The starting design was an antibody Fv, with heavy (HC) and light (LC) variable domains, modelled against a DUF6916 domain-containing protein from Pseudomonadota. All structures and binding effects described here came from computation, not measurement.

Target sequence: MLDPALFSRQLTWADALRFVDQQVVVYVPAASGVAEIPLMVHSVTESPAAPGTHQFAISFQGPPNGPMAQGTYRLRHPELGDFAVFMTPMAQKADGFLYEACFSHVV

Starting design: VH: EVQLVESGAEVKKPGSSVKVSCKASGYTFDEYFHHWVRQAPGQGLEWMGGILPLFRLRYYAQKFQGRVTITADESTSTAYMELSSLRSEDTAVYYCARSSGEYSDALAVWGQGTTVTVSS VL: QSALTQPASVSGSLGQSVTISCTGTSSGGGYIFYVSWYQQHPGKAPNLMIYEDERPSGVSNRFSGSKSGNTASLTISGLQAEDEADYYCSSYGPGFRIVFGGGTKLTVL

Predicted starting complex, target first:
Amino acid sequence: MLDPALFSRQLTWADALRFVDQQVVVYVPAASGVAEIPLMVHSVTESPAAPGTHQFAISFQGPPNGPMAQGTYRLRHPELGDFAVFMTPMAQKADGFLYEACFSHVV
Amino acid sequence: EVQLVESGAEVKKPGSSVKVSCKASGYTFDEYFHHWVRQAPGQGLEWMGGILPLFRLRYYAQKFQGRVTITADESTSTAYMELSSLRSEDTAVYYCARSSGEYSDALAVWGQGTTVTVSS
Amino acid sequence: QSALTQPASVSGSLGQSVTISCTGTSSGGGYIFYVSWYQQHPGKAPNLMIYEDERPSGVSNRFSGSKSGNTASLTISGLQAEDEADYYCSSYGPGFRIVFGGGTKLTVL
């Protein structure tokens, strides 16, 4: 389960820009404890939003085994540390699965 | 027991707004997605949006972006959906639903529905 | 692009089996990953029957779900009168935007 301290940490747009060209690790419950799933950041995109709101998405390419089920996971960024991130599988590609994390913050 | 109780029926004029409440009981409110789904008379189900209070996550159907606001009050375990600029085609039953414990898009528990009638 | 496509109606005789299809299309590269099925009787809220191939507690084992490519199927075996209802599939796309199929009216003959 997720560390309670992660519940209060928001992944901001400034943080999201630091994901470009990075590899991250997601921690997934498994029969033997916790599996580490490496993900390569595929895109970081800004979306149209209601006034006073900032929306953006990070997509990730993961390995061919899977998919990782949709849910909230502990994600480790190599420089920024850990976040709780809600992720959904979006596509199956020849080399693995594509996932998306979407954020909507009041600015 | 797990329960979702919605606010009572509403009759609205075009151009006004409606805010439907969904009072949750029997579980830890902020740990689950709460979704809003509407159904016009004789029509199918239409997802409007959802909220996961614990992480302050909000998601909206593209059709309703800009007209719908989904909020939650953790102190009262109540989710809200507000739809603005009402039109006659917004006449529908509005359901709230809670996710399952395992899957955020599995709508496992449903409120009784709130009838909103928009008439000129 | 378009949402989930279901047949408008299907029918089956008491004791027989029926299958309801749900076909999705990806817009911008997504496809159906997790599909759920809901049963709705007239005047009542929908009820979750199947998530992927899993049945929630209390749902009859006469209901089963499967998926191949971008088509999910709900199969109801041993049809009973009470199975007469509307059935909706649901999935999600980019932005965690949930979508329902148009619904299928099941008539039990």

Residues are numbered sequentially along each chain, and those of the binder carry the prefix HC or LC. In the starting model, target F86, on a strand, was surrounded by HC F33, HC L57, HC Y59, HC S104 and LC F96. HC L54 and HC F55 lay against the helical target residue F7, while HC S104 and HC D105 formed hydrogen bonds with Q70 in a target loop. The light chain covered the target strand from T88 to A91, and the backbone of LC G95 was hydrogen-bonded to target E100. Each mutant was compared with the parent sequence, meaning the best design at that point.

## HC F55→Y/R58→T

Both mutations fell in CDR-H2, where HC F55 rested against target L2, F7, T72 and A84, and HC R58 grazed target S104. The mutant was predicted to bind more loosely and was set aside. It could not be placed reliably on the target. A hydroxyl may have suited the largely nonpolar patch poorly, but its effect could not be separated from the loss of the arginine.

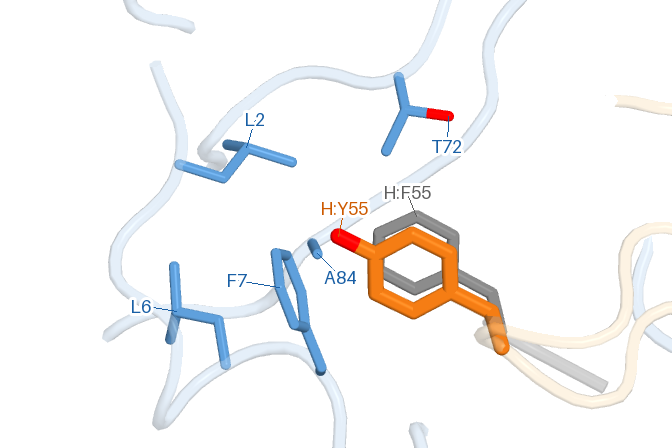
HC F55→Y laid onto the parent pose near target L2, L6, F7, T72 and A84, with the old side chain gray, the new one orange and target residues blue. Throughout, dashed lines are the polar contacts of just the one model drawn; a bond that most other predictions lack is treated as absent in the text.

## LC Y31→N

LC Y31, in CDR-L1, made only marginal contact with target M90, A91 and Q92. In the predictions, the asparagine mutant performed worse than the parent sequence. No dependable arrangement of the complex emerged. The ring may have mattered more than its contacts suggested, perhaps by supporting the loop.

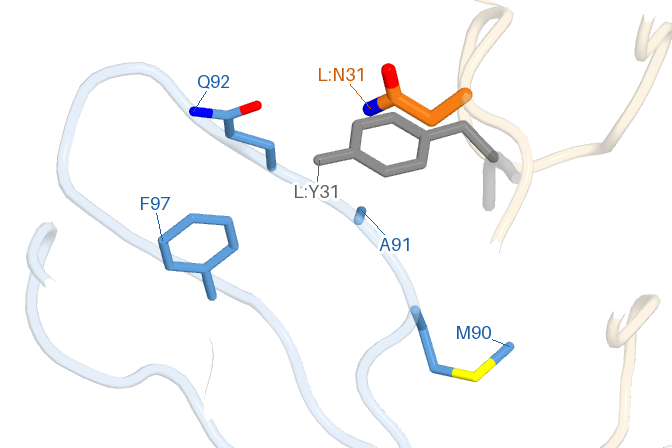
LC Y31→N laid onto the parent pose, with target M90, A91, Q92 and F97.

## LC Y31→P

The same tyrosine, at the edge of target M90 to Q92, was next changed to proline. Modelling indicated that this would probably compromise binding, and tyrosine was kept. The new contacts were uncertain. Proline restricts the backbone, but since asparagine also fared poorly, loss of the aromatic side chain was the simpler shared explanation.

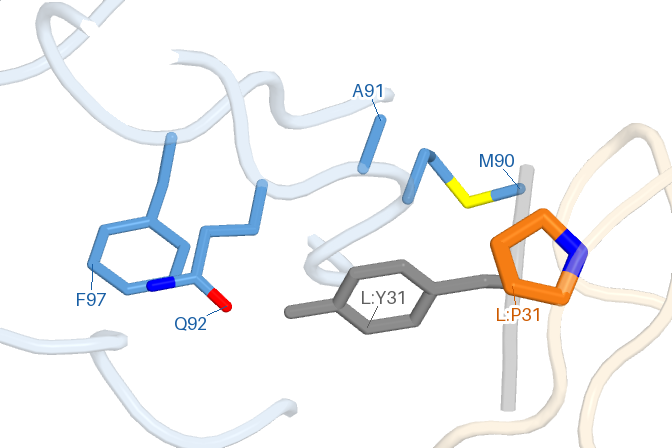
LC Y31→P superposed on the parent pose beside target M90, A91, Q92 and F97.

## HC Y103→I

HC Y103, in CDR-H3, only brushed target Q70. With isoleucine there, computed binding was weaker, and the mutation was dropped. The binding mode was left unresolved, and so slight an original contact did not explain the result. A β-branched residue may have disturbed the loop beside HC S104.

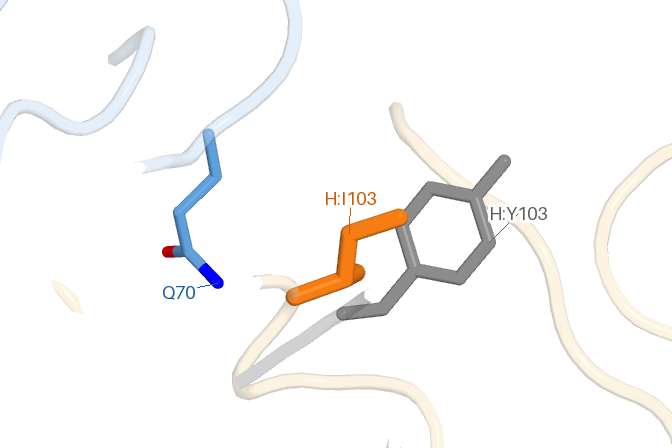
HC Y103→I beside target Q70.

## HC F55→L

Leucine replaced the HC F55 ring that lay against target L2, F7, T72 and A84. This mutant performed far better in the predictions and became the parent sequence. HC L55 retained contact with target F7 and T72 but not with L2 or A84. The patch appeared to prefer a compact aliphatic group to a rigid aromatic ring, with fit counting for more than reach.

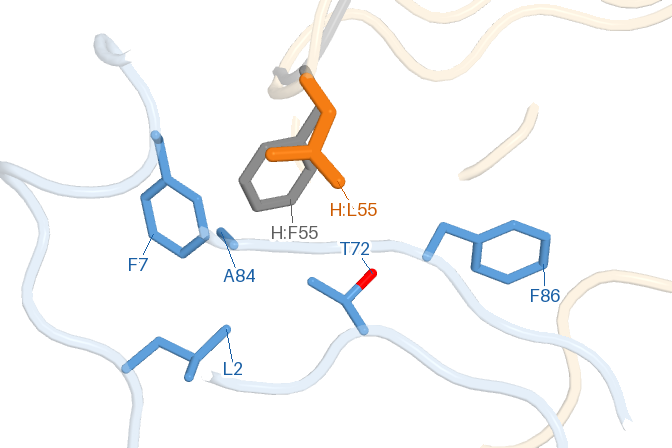
HC F55→L among target L2, F7, T72, A84 and F86.

## LC F96→L

LC F96, in CDR-L3, sat against target F86 and T88. Exchanging it for leucine was expected to compromise binding severely, so phenylalanine stayed. The model gave no trustworthy placement for the mutant. Leucine is hydrophobic but lacks a broad, flat face, which may have been needed to cover the strand surface beside target F86.

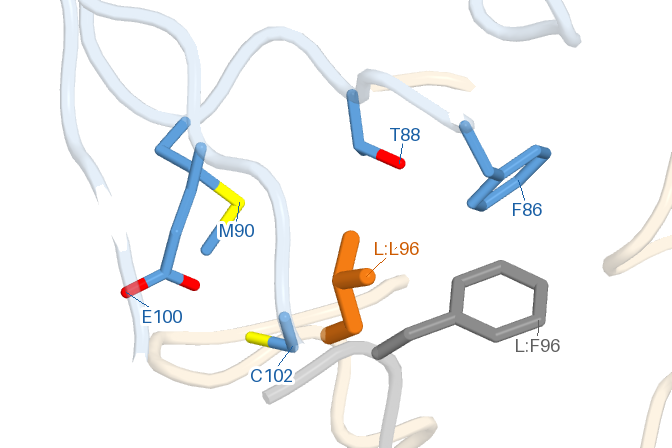
LC F96→L with target F86, T88, M90, E100 and C102.

## HC F33→S

HC F33, in CDR-H1, also contacted the ring of target F86. The serine mutant was predicted to bind much more loosely and was discarded. Its contacts could not be assigned with confidence. A small polar side chain would probably have left a gap in the hydrophobic enclosure of target F86.

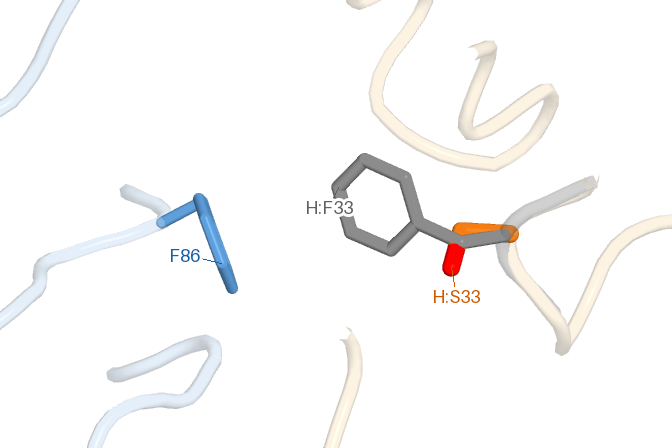
HC F33→S laid onto the parent pose next to target F86.

## HC G101→A

HC G101, in CDR-H3, had no persistent contact with the target. The alanine mutant outperformed the parent sequence in the calculations and was carried forward. Alanine made no steady contact either, so the interface offered no direct explanation. Its methyl group may have limited loop flexibility or improved packing within the antibody.

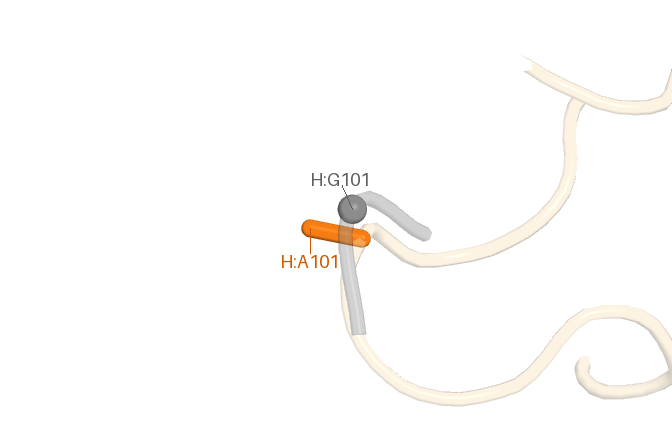
HC G101→A, with no target residue near enough to be drawn.

## LC G93→L

LC G93, in CDR-L3, lay just within reach of target M90. Leucine here was predicted to impair binding and was not retained. It still only grazed that methionine, but contacts shifted elsewhere. Hydrogen bonds were lost from HC R56 to the target F7 backbone, and from HC D105 and LC Y51 to target Q70. Others formed from HC S104 to target Q70 and from LC Y34 to the target P89 backbone, while LC F96 met target C102. The cost may therefore have been indirect.

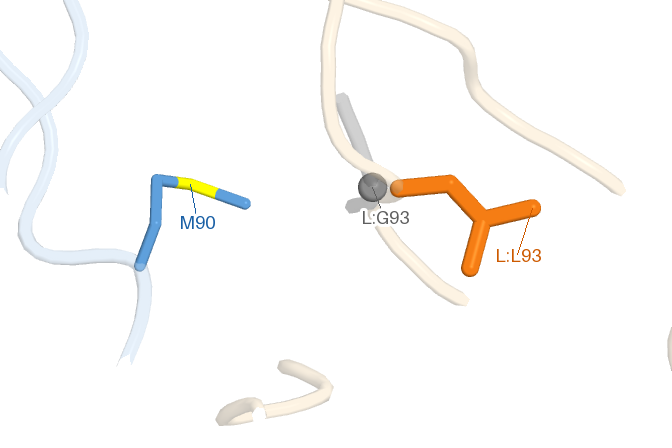
LC G93→L beside target M90.

## HC F33→M/LC Y92→R

HC F33 contacted target F86, while LC Y92 lay against target T88 and M90 and hydrogen-bonded to the P89 backbone. The double mutant was computed to bind far more loosely and was rejected. No reliable complex was obtained. Removing a ring beside target F86 and bringing a charge near target M90 were both plausible causes, but neither was isolated.

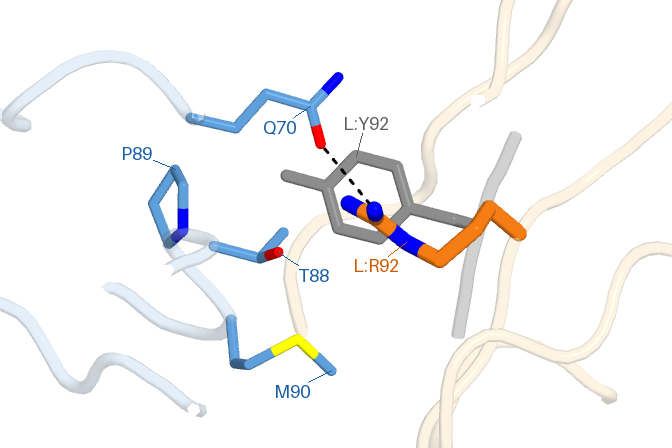
LC Y92→R with target Q70, T88, P89 and M90.

## HC L57→Q/E102→D

In the parent sequence, HC L57 rested on target F103 and HC E102 lightly touched target Q70. The mutant performed better in the predictions, and both mutations were kept. HC Q57 preserved the packing and added a hydrogen bond to the target S104 backbone, whereas HC D102 had no lasting contact. Elsewhere, HC S104 gained a hydrogen bond to target Q70, and HC R56 lost one to the target S8 backbone. Glutamine can pack through its methylenes while bonding through its amide, which may have helped, although neither mutation was tested alone.

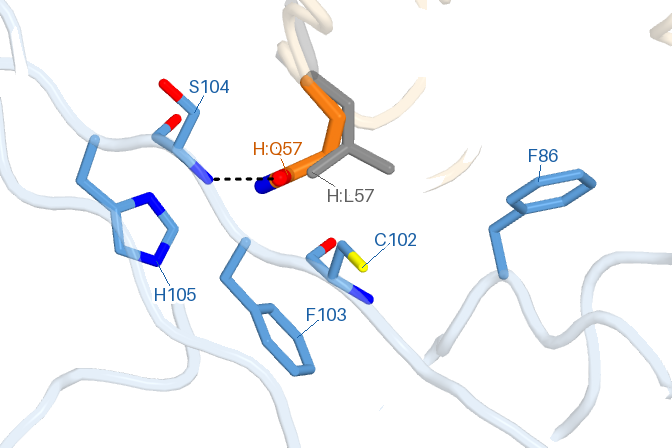
HC L57→Q with target F86, C102, F103, S104 and H105.

## LC Y92→L

Leucine replaced LC Y92, the CDR-L3 residue that covered target T88 and M90 and bonded to the P89 backbone. Modelling suggested that binding would improve, and the mutant became the parent sequence. LC L92 only skimmed target T88 and M90. However, LC Y34 now met target T88 and supplied a hydrogen bond to the P89 backbone, and LC Y31 settled against target A91. Packing of LC I32 on target F97 and of LC F96 on target T88 was lost. The smaller residue may have let CDR-L1 engage the strand more closely.

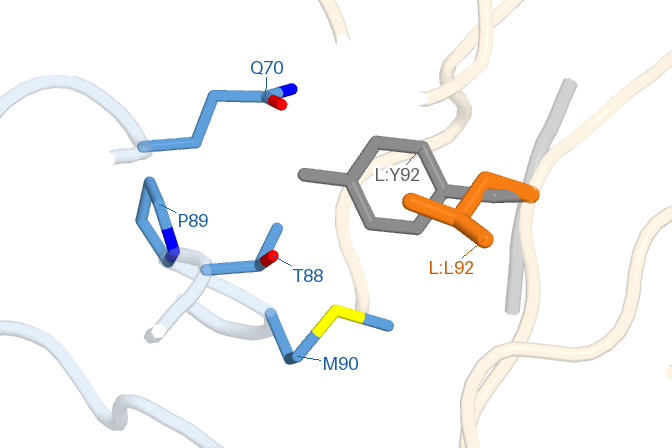
LC Y92→L with target Q70, T88, P89 and M90.

## LC G93→D

LC G93, still at the margin of target M90, was changed to aspartate. The mutant was predicted to bind much like the parent sequence, which was retained. Contact with the methionine remained slight. The HC R58 backbone gained a hydrogen bond to target S104, and HC R56 lost its bond to the target F7 backbone, changes that may have offset each other.

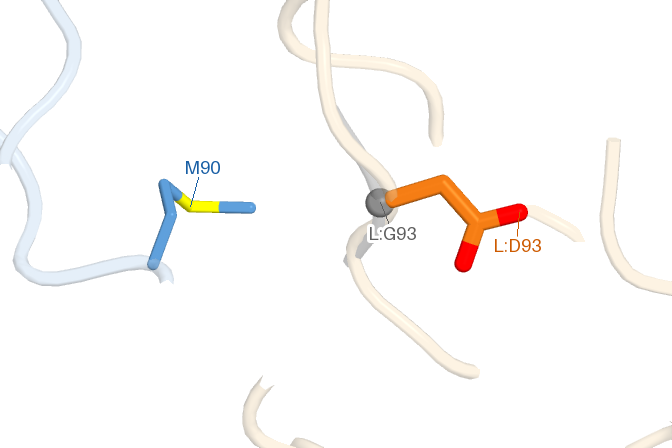
LC G93→D beside target M90.

## LC P94→V

LC P94, in CDR-L3, lay against target M90. In the calculations, the valine mutant performed on par with the parent sequence and was not adopted. Valine made glancing contact with target M90 and E100, and the bond from HC R56 to the target F7 backbone disappeared. The proline ring thus seemed dispensable when another small nonpolar residue took its place.

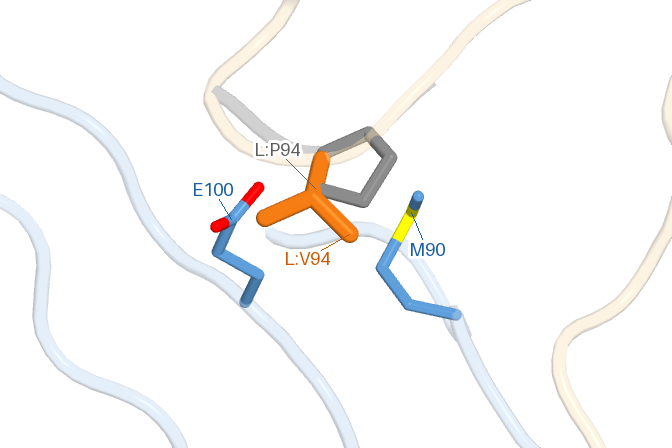
LC P94→V with target M90 and E100.

## HC L55→F

HC L55, by now in contact with target F7, T72 and F86, was returned to phenylalanine. The reversion was expected to compromise binding greatly, and leucine was kept. The mutant's position on the target was uncertain. The result mirrored the forward mutation and supported the inference that an aromatic ring fitted this patch poorly, even after changes elsewhere.

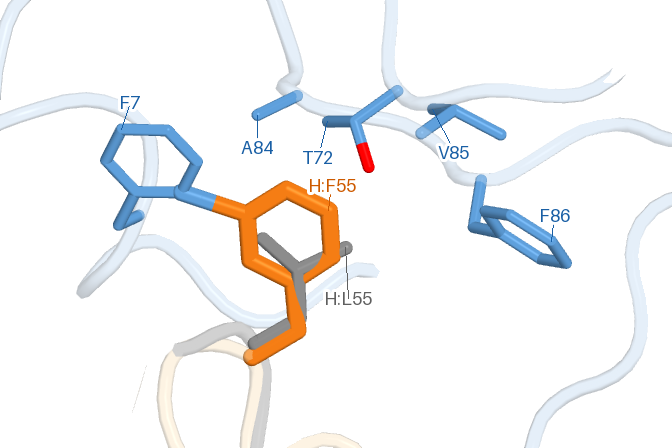
HC L55→F among target F7, T72, A84, V85 and F86.

## LC G93→W

Tryptophan was introduced at LC G93, where glycine scarcely reached target M90. Predicted binding was about the same, and the parent sequence stood. Even the indole only brushed the methionine, while HC R56 lost its bond to the target F7 backbone. Side chains here probably pointed largely away from the target. Bulk alone therefore could not account for the earlier leucine penalty, which remained unexplained.

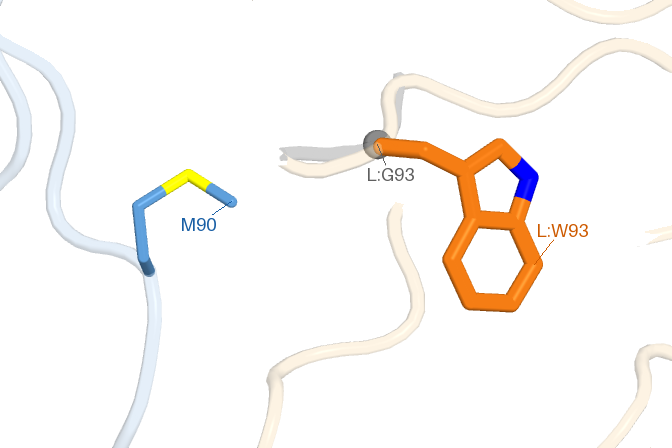
LC G93→W beside target M90.

## LC R97→H

LC R97, in CDR-L3, made a faint contact with target Q55. The histidine mutant was computed to perform about as well as the parent sequence and was not carried forward. Histidine had no consistent target contact, suggesting that the length and charge of the arginine contributed little.

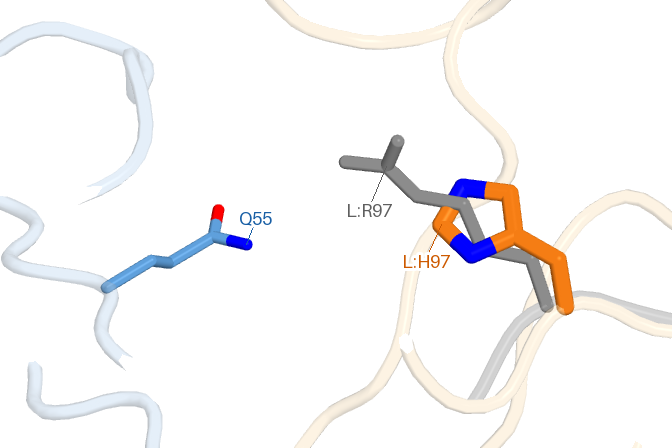
LC R97→H near target Q55.

## The final design and the preferences of the target

The best design combined HC F55→L/L57→Q/G101→A/E102→D with LC Y92→L. It was predicted to bind far better than the starting design, and its interface was modelled with confidence.

Final design: VH: EVQLVESGAEVKKPGSSVKVSCKASGYTFDEYFHHWVRQAPGQGLEWMGGILPLLRQRYYAQKFQGRVTITADESTSTAYMELSSLRSEDTAVYYCARSSADYSDALAVWGQGTTVTVSS VL: QSALTQPASVSGSLGQSVTISCTGTSSGGGYIFYVSWYQQHPGKAPNLMIYEDERPSGVSNRFSGSKSGNTASLTISGLQAEDEADYYCSSLGPGFRIVFGGGTKLTVL

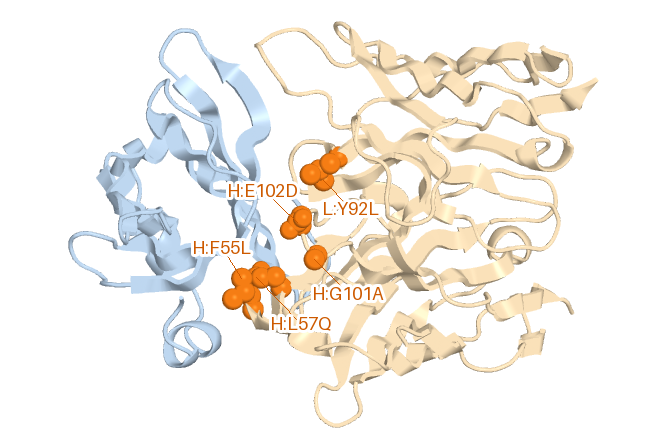
The final complex, with the target pale blue, the binder pale orange and side chains that differ from the start as orange spheres.

The predictions favored a hydrophobic core around target F86 and C102, with aromatic rings at HC F33 and LC F96, but a compact leucine at HC 55 against target F7, T72 and F86. Hydrogen bonds bordered this core, from HC R56 to the backbone of target F7 and S8, from HC Q57 to that of target S104, and from HC S104 to target Q70. The glutamine was supported only in combination with HC D102.

Along target T88 to K93, the models preferred leucine to tyrosine at LC 92, with LC Y31, LC I32, LC Y34 and the CDR-L1 backbone holding the strand. In CDR-H3, they favored HC A101 and retention of HC Y103. Nothing tried at LC 93, 94 or 97 improved predicted binding. The changes they most clearly disfavored were restoring phenylalanine at HC 55 and removing the rings at HC 33 or LC 96, followed by replacing the tyrosines at LC 31 or HC 103, or placing leucine at LC 93.